# Antibody mutations against an Fe-S metabolism associated protein

The binder covers a largely helical surface where charged and polar side chains border a hydrophobic patch. The target is an Fe-S metabolism associated domain-containing protein from Verrucomicrobiota, possibly a single domain of it. All structures and outcomes here are computed predictions, plausible but untested by experiment.

Target: MSLDEKQQSLIDDLNIIHDPHERLNAVVSRGHVLKLEDAHKVEANLVPGCVSRVWLHGELVERRTRFICDAESPMVKGLAALLCELYSDADPAEAAVVEPRVWEACGFTKMLSPTRLNGLANMRHGIRAMASQFITSNSSH

Starting antibody Fv: VH: EVQLQQSGPELVKPGASVKMSCKASGYTLVYIDMNWVKQSHGKSLEWIGRINLDDDSTFYNQKFKGKATLTVDKSSRTAHMELRSLTSADSALYFCVRFELDDDDWTFYWGQGTTVTVSS VL: DILLTQSPAILSVSPGERVSFSCRASQSVSYILHWYQQRTNGSPRLVIKYVSELDSGIPSRFSGSGSGTDFTLSINSVESEDIADYYCQQNVKSPRTFGGGTKLEIK

Co-folded model of the target and the binder:
Amino acid sequence: MSLDEKQQSLIDDLNIIHDPHERLNAVVSRGHVLKLEDAHKVEANLVPGCVSRVWLHGELVERRTRFICDAESPMVKGLAALLCELYSDADPAEAAVVEPRVWEACGFTKMLSPTRLNGLANMRHGIRAMASQFITSNSSH
Amino acid sequence: EVQLQQSGPELVKPGASVKMSCKASGYTLVYIDMNWVKQSHGKSLEWIGRINLDDDSTFYNQKFKGKATLTVDKSSRTAHMELRSLTSADSALYFCVRFELDDDDWTFYWGQGTTVTVSS
Amino acid sequence: DILLTQSPAILSVSPGERVSFSCRASQSVSYILHWYQQRTNGSPRLVIKYVSELDSGIPSRFSGSGSGTDFTLSINSVESEDIADYYCQQNVKSPRTFGGGTKLEIK
Repeated sequence: MSLDEKQQSLIDDLNIIHDPHERLNAVVSRGHVLKLEDAHKVEANLVPGCVSRVWLHGELVERRTRFICDAESPMVKGLAALLCELYSDADPAEAAVVEPRVWEACGFTKMLSPTRLNGLANMRHGIRAMASQFITSNSSH
Repeated sequence: EVQLQQSGPELVKPGASVKMSCKASGYTLVYIDMNWVKQSHGKSLEWIGRINLDDDSTFYNQKFKGKATLTVDKSSRTAHMELRSLTSADSALYFCVRFELDDDDWTFYWGQGTTVTVSS
Repeated sequence: DILLTQSPAILSVSPGERVSFSCRASQSVSYILHWYQQRTNGSPRLVIKYVSELDSGIPSRFSGSGSGTDFTLSINSVESEDIADYYCQQNVKSPRTFGGGTKLEIK
């Protein structure tokens, strides 16, 4: 399954819920159980431009991406977790270029402040940067 | 700072309609839903519905369909609620409320409330 | 609709005591449960969001816990300014619903 097909499947699943506010709360509930190990809650993993702290950690597992996050607020954690779910278990080349459509397609862009939307964009930038590094590292081997 | 300014108290007769306002002021308010909540004499709180201030889409609690109509005037950043066919059961305190956005300057704000008294 | 049942209706305690407010949901609300404080003649004010996150400016003596259907708001050491009605609220499923409230009184 391509990353774009994975994203469309995620959008379709969320949009079974008619009310976009219920969709957002489903995302929050889905992300609540995720925990980033304390060893990864370091300054280097902080996503810039977020009002509350958000950590993002990325690695390769058997040549596929794995992204894990944590955040101080439950809503931010849910949104960050959704993004990490989308871009995990993917080809780094796809993770580097495929952009998130989920926010607009699920009606979240009209519910989130410009500050929140900027934070999500900064998370995407971090994921893109790490995915690009994974491509380079794989090429060096 | 974000503030929600509601219109003053209303004394109305049964069968009439009333229209109240909620004006958002302060920092930028471009992408917000405005919610309305009824607080009855027994202090119970009931969600009436919400309106998106950008595209005017509405979601109503089924209990209030036909009773309440939510509208917005985008140029004045003012949301309105009209209650029709008033009865004594409609006598209550009505709040406009900003829910969601858990770490912005204006998350979970409540207006001061508009009292509606329906007297026979 | 998801029914939220708050108990007891009235809590009467001495200053400095620990107090707990109960909220039970008729079906799971996951972690989408918020607590409001309303002083006499005031508007509701958010105290706790998402079960356990204190809102900005809320004293650390307030805390929240629970999940699913059973939730608790606690005040570790009650102060006179805490005299108010307290409400829980869910928005996991439309319509948003509130509990019937618990009144806190200080002896």

Numbering runs sequentially along each chain. Binder residues are marked HC (heavy chain) or LC (light chain), and unmarked residues belong to the target. Each mutant is compared with the parent sequence, the best design up to that point.

1. What follows from HC D to N at position 33 with HC R to Y at position 98? The mutant ranks far worse. HC D33 in CDR-H1 hydrogen bonds to H21, while HC R98 has no steady target contact. Both mutations remove a charge, but the mutant cannot be placed reliably on the target, so the cause stays open.

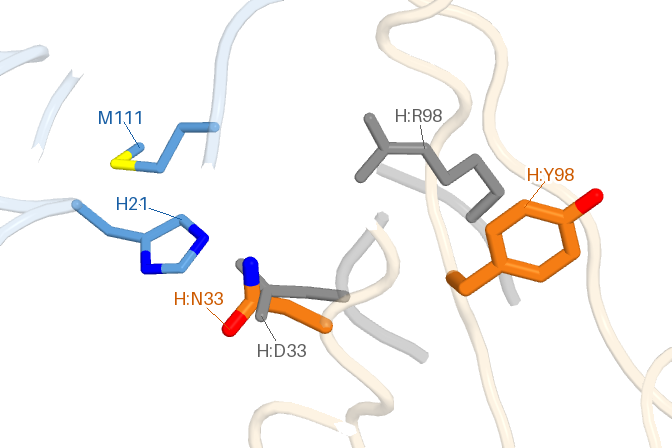
HC D to N at position 33 and R to Y at position 98 are shown with H21 and M111, with old side chains gray, new ones orange and target residues blue. Only one of the repeated predictions is pictured each time, with dashes for its possible hydrogen bonds; a bond that most other predictions lack is treated as absent in the text.

2. How does HC F to V at position 59 fare with LC S to D at position 94? Predicted affinity falls sharply, and no dependable pose emerges. HC F59 in CDR-H2 lies against H18, D19 and P20, and the backbone of LC S94 in CDR-L3 hydrogen bonds to E22. Valine may cover too little surface, or aspartate may repel E22.

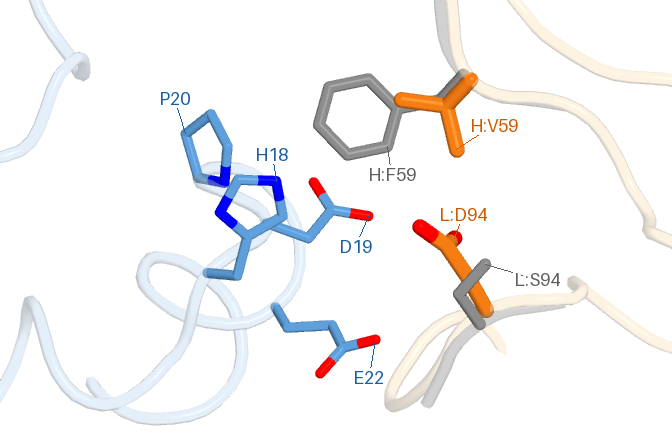
HC F to V at position 59 and LC S to D at position 94 are overlaid on the parent's pose by H18, D19, P20 and E22.

3. What about LC Y to F at position 50 with LC V to Y at position 92? This pair ranks much worse. LC Y50 in CDR-L2 rests on V28 and P74, and LC V92 grazes E22 and N25. The lost hydroxyl or the added bulk could be responsible, but the pose is too uncertain to tell.

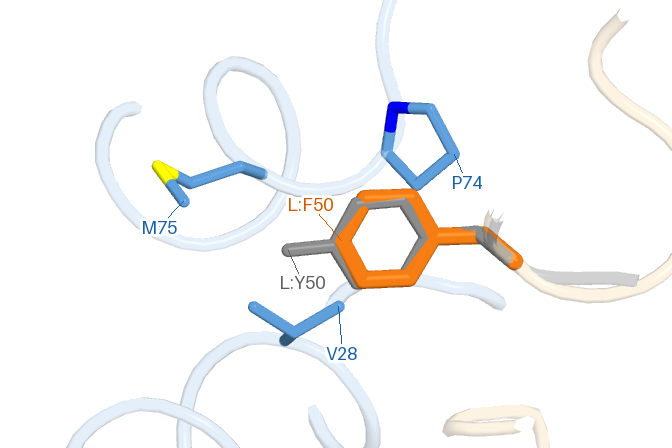
LC Y to F at position 50 is overlaid on the parent's pose near V28, P74 and M75.

4. What does HC D to S at position 102 do alone? It brings a large fall in predicted affinity and leaves the pose unresolved. In CDR-H3, HC D102 packs against M75 and forms a salt bridge with R116. Serine is shorter and neutral, so losing the charge pair is a likely cause.

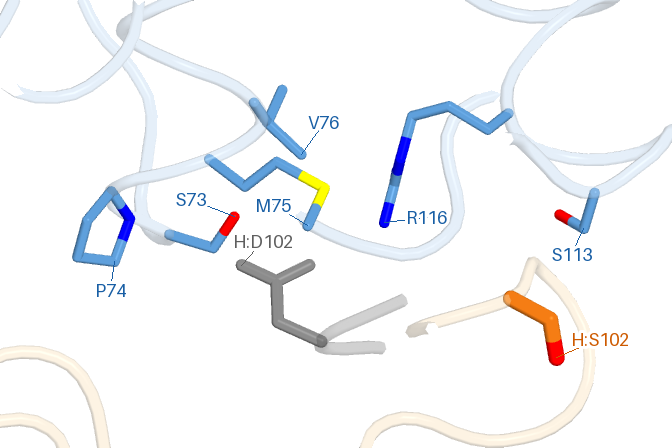
HC D to S at position 102 is overlaid on the parent's pose near M75, S113 and R116.

5. And HC D to G at position 102? This also ranks far worse, with no trustworthy pose. Glycine and serine differ in flexibility, yet both lack the carboxylate, which suggests that this parent depends on the bridge to R116.

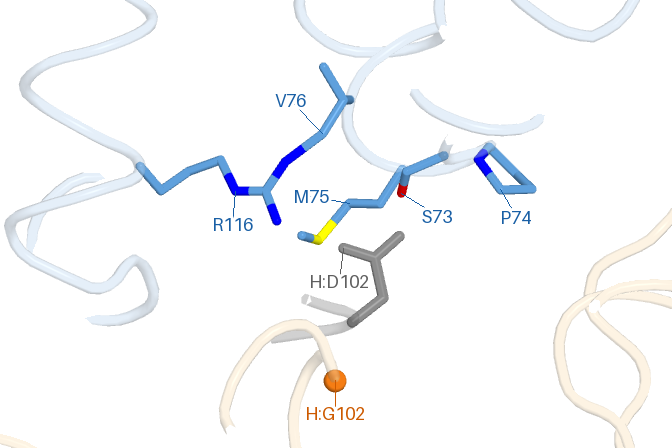
HC D to G at position 102 is shown with M75, V76 and R116.

6. What comes of LC Y to I at position 31 with LC V to L at position 92? Predicted affinity rises greatly, and both mutations enter the parent sequence. In CDR-L1, LC Y31 packs against H32, whereas isoleucine reaches V28 too. LC L92 adds S29 to its faint contacts with E22 and N25. A branched aliphatic chain plausibly suits V28, though either mutation could supply the gain.

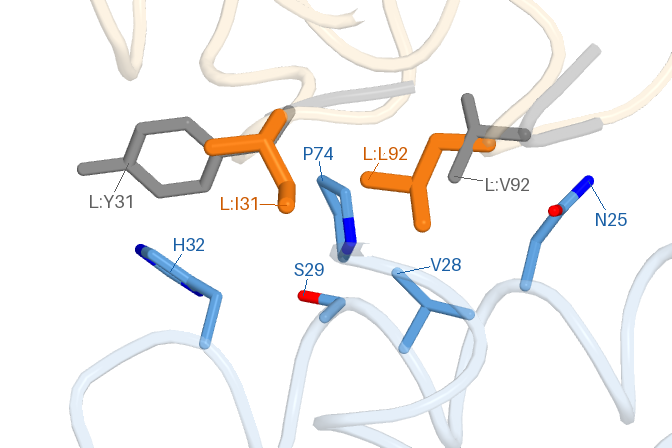
LC Y to I at position 31 and V to L at position 92 appear with N25, V28, S29 and H32.

7. What is the effect of LC N to D at position 91? The mutant ranks better and becomes the parent sequence. This CDR-L3 residue keeps its backbone hydrogen bond to N25 and adds side-chain bonds to H21 and N25, probably because a carboxylate is a strong acceptor. Nearby, LC Y50 gains a hydrogen bond to N25 and LC R96 one to H21, while HC D33 loses its bond to H21.

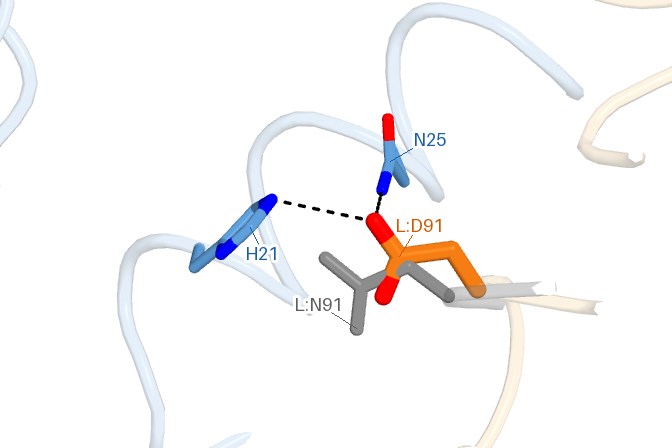
LC N to D at position 91 is shown with H21 and N25.

8. How does HC V to A at position 30 with LC I to F at position 31 compare? It ranks far worse. Alanine gives up the packing of HC V30 against K110. Phenylalanine touches V28, H32 and P74, just as isoleucine does in this parent, but neighbouring LC S30 loses its hydrogen bond to H32 and its packing on S29. The ring may crowd the loop, although the alanine could also be to blame.

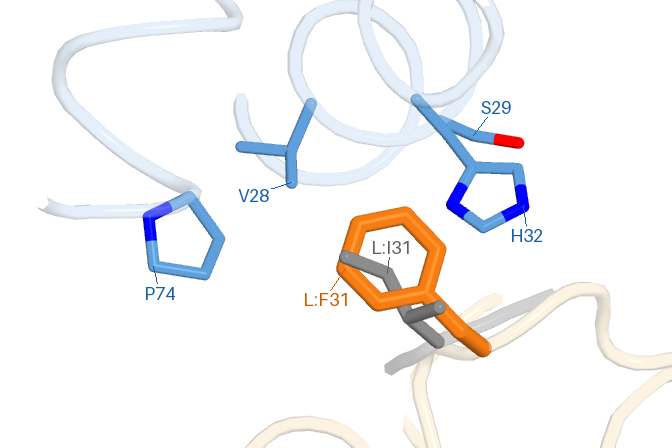
LC I to F at position 31 is drawn beside V28, S29, H32 and P74.

9. What happens with LC I to V at position 31 and LC S to Y at position 94? Predicted affinity falls. Valine, one carbon shorter, keeps H32 but lets go of V28 and P74. LC S94 only brushes E22 in this parent, while tyrosine packs against D19 and E22 and hydrogen bonds to D19. The lost hydrophobic contact may outweigh these additions.

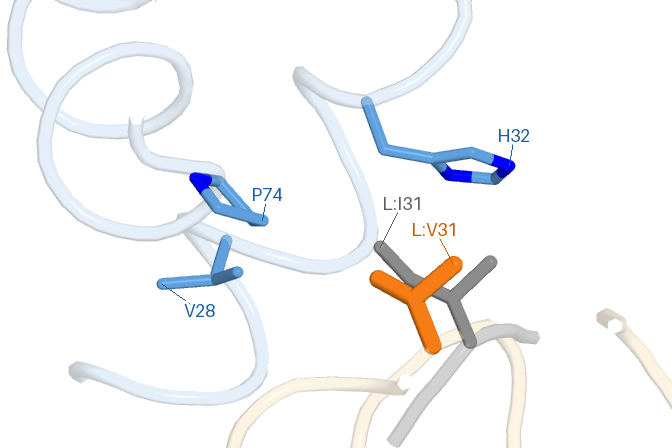
LC I to V at position 31 is shown with V28, H32 and P74.

10. Where does LC Y to P at position 50 with LC S to T at position 94 rank? It ranks worse than the parent sequence. Proline makes no steady contact, forfeiting the tyrosine's bond to N25 and its packing on V28 and P74. Threonine gains hydrogen bonds to D19 and E22, so proline is the likelier liability.

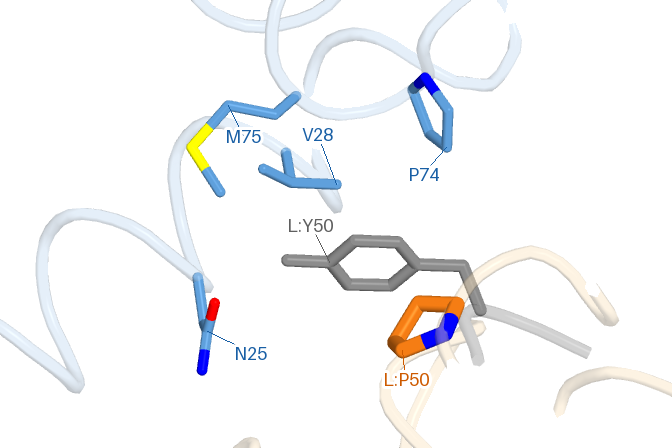
LC Y to P at position 50 appears with N25, V28, P74 and M75.

11. What results from HC Y to Q at position 31 with LC I to Q at position 32? Predicted affinity drops steeply. HC Q31 trades packing on M111 for a hydrogen bond to the L112 backbone. LC Q32 bonds to the N25 backbone but loses the isoleucine's contacts with V28 and S29, and LC Y50 no longer bonds to N25. Polar amides seem to be poor substitutes for packing at one or both sites.

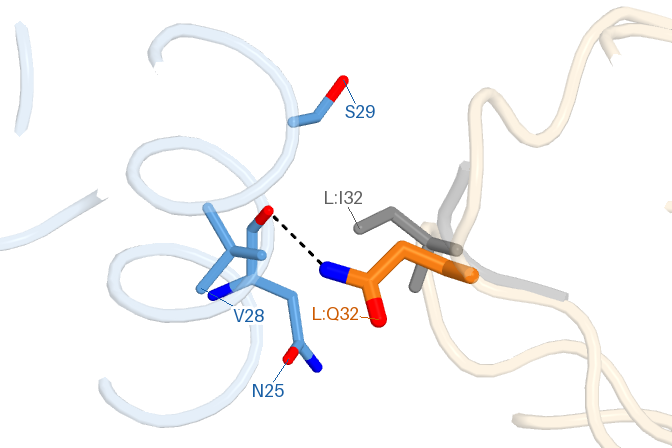
LC I to Q at position 32 is shown with N25, V28 and S29.

12. What of HC Y to V at position 31 with LC I to T at position 31? The mutant ranks far worse. HC V31 loses touch with M111, and LC T31 retains only H32, leaving V28 and P74. Both new side chains are probably too short, though their separate costs are unknown.

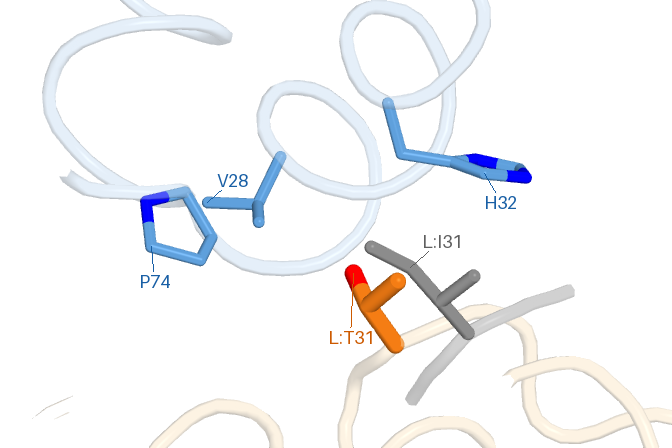
LC I to T at position 31 is drawn with V28, H32 and P74.

13. How do LC S to F at position 30 and LC Y to I at position 50 perform? There is a large fall in predicted affinity. LC F30 still packs on S29 but cannot make the serine's hydrogen bonds to S29 and H32. LC I50 keeps P74 while losing V28 and the bond to N25. New contacts elsewhere, including a salt bridge from LC R96 to E22, apparently fail to compensate.

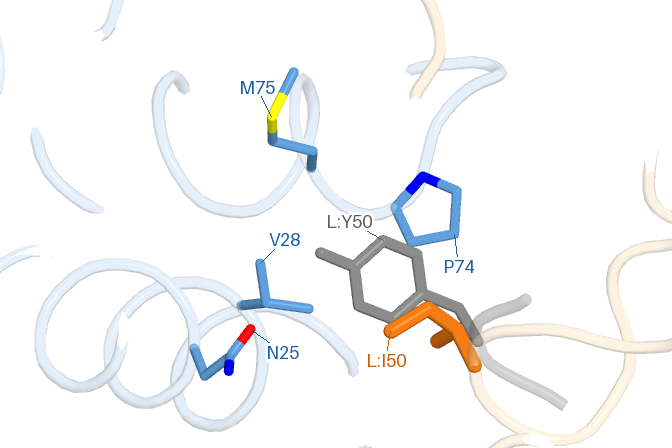
LC Y to I at position 50 is shown with N25, V28, P74 and M75.

14. What does HC F to T at position 99 with LC S to T at position 94 give? It ranks better, and both mutations are kept. In CDR-H3, HC F99 packs on H21, which threonine only grazes. HC W106 now packs against L24 and hydrogen bonds to N25, perhaps using the freed space. LC T94 bonds to E22, as it does in mutant 10. The credit cannot be divided between the two.

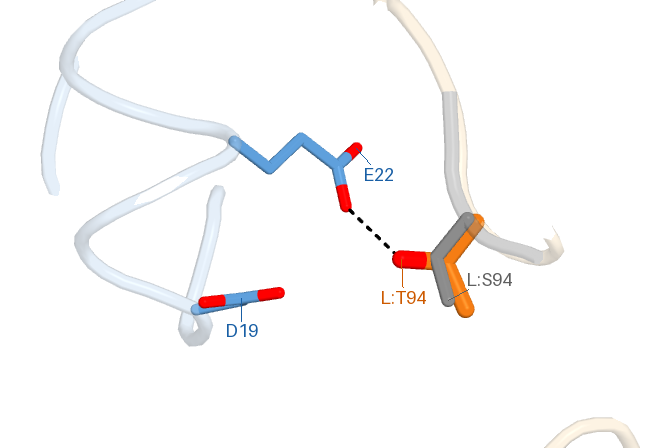
LC S to T at position 94 appears with D19 and E22.

Mutant 14 is the best design overall and ranks far better than the start, with a confidently modelled interface. It carries HC T99 and LC I31, D91, L92 and T94.

Final design: VH: EVQLQQSGPELVKPGASVKMSCKASGYTLVYIDMNWVKQSHGKSLEWIGRINLDDDSTFYNQKFKGKATLTVDKSSRTAHMELRSLTSADSALYFCVRTELDDDDWTFYWGQGTTVTVSS VL: DILLTQSPAILSVSPGERVSFSCRASQSVSIILHWYQQRTNGSPRLVIKYVSELDSGIPSRFSGSGSGTDFTLSINSVESEDIADYYCQQDLKTPRTFGGGTKLEIK

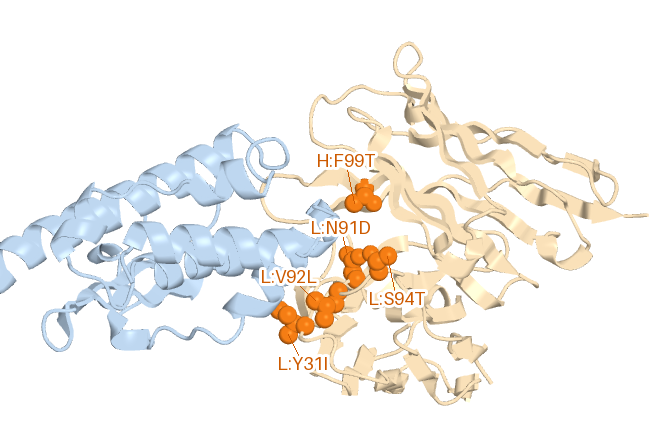
The whole final complex has the target in pale blue, the binder in pale orange and side chains that differ from the start as orange spheres.

Against this target, the predictions favor hydrogen-bonding partners for H21 and N25, above all LC D91, the only gain traced to a single mutation. Along V28, H32 and P74, they favor hydrophobic cover from LC I31, I32 and Y50, with the tyrosine also bonding to N25. Small hydroxyl side chains appear to suit LC 30, facing S29 and H32, and LC 94, facing E22.

Elsewhere in the final model, HC Y31, L101 and W106 cover M111, the last two also reaching M75, and HC F59 lies across H18 to P20. HC R50 and LC R96 pair with D19, and HC D55 with K110. R116 appears to want an acidic partner in CDR-H3, supplied by HC D102 at the start and HC D104 at the end.

The predictions weigh against removing that loop's acid at HC 102, as tested in the starting design. With less certainty, since these mutations come in pairs, they disfavor replacing LC Y50 or HC Y31, shorter or aromatic side chains at LC 31, and trading hydrophobic packing for polar amides.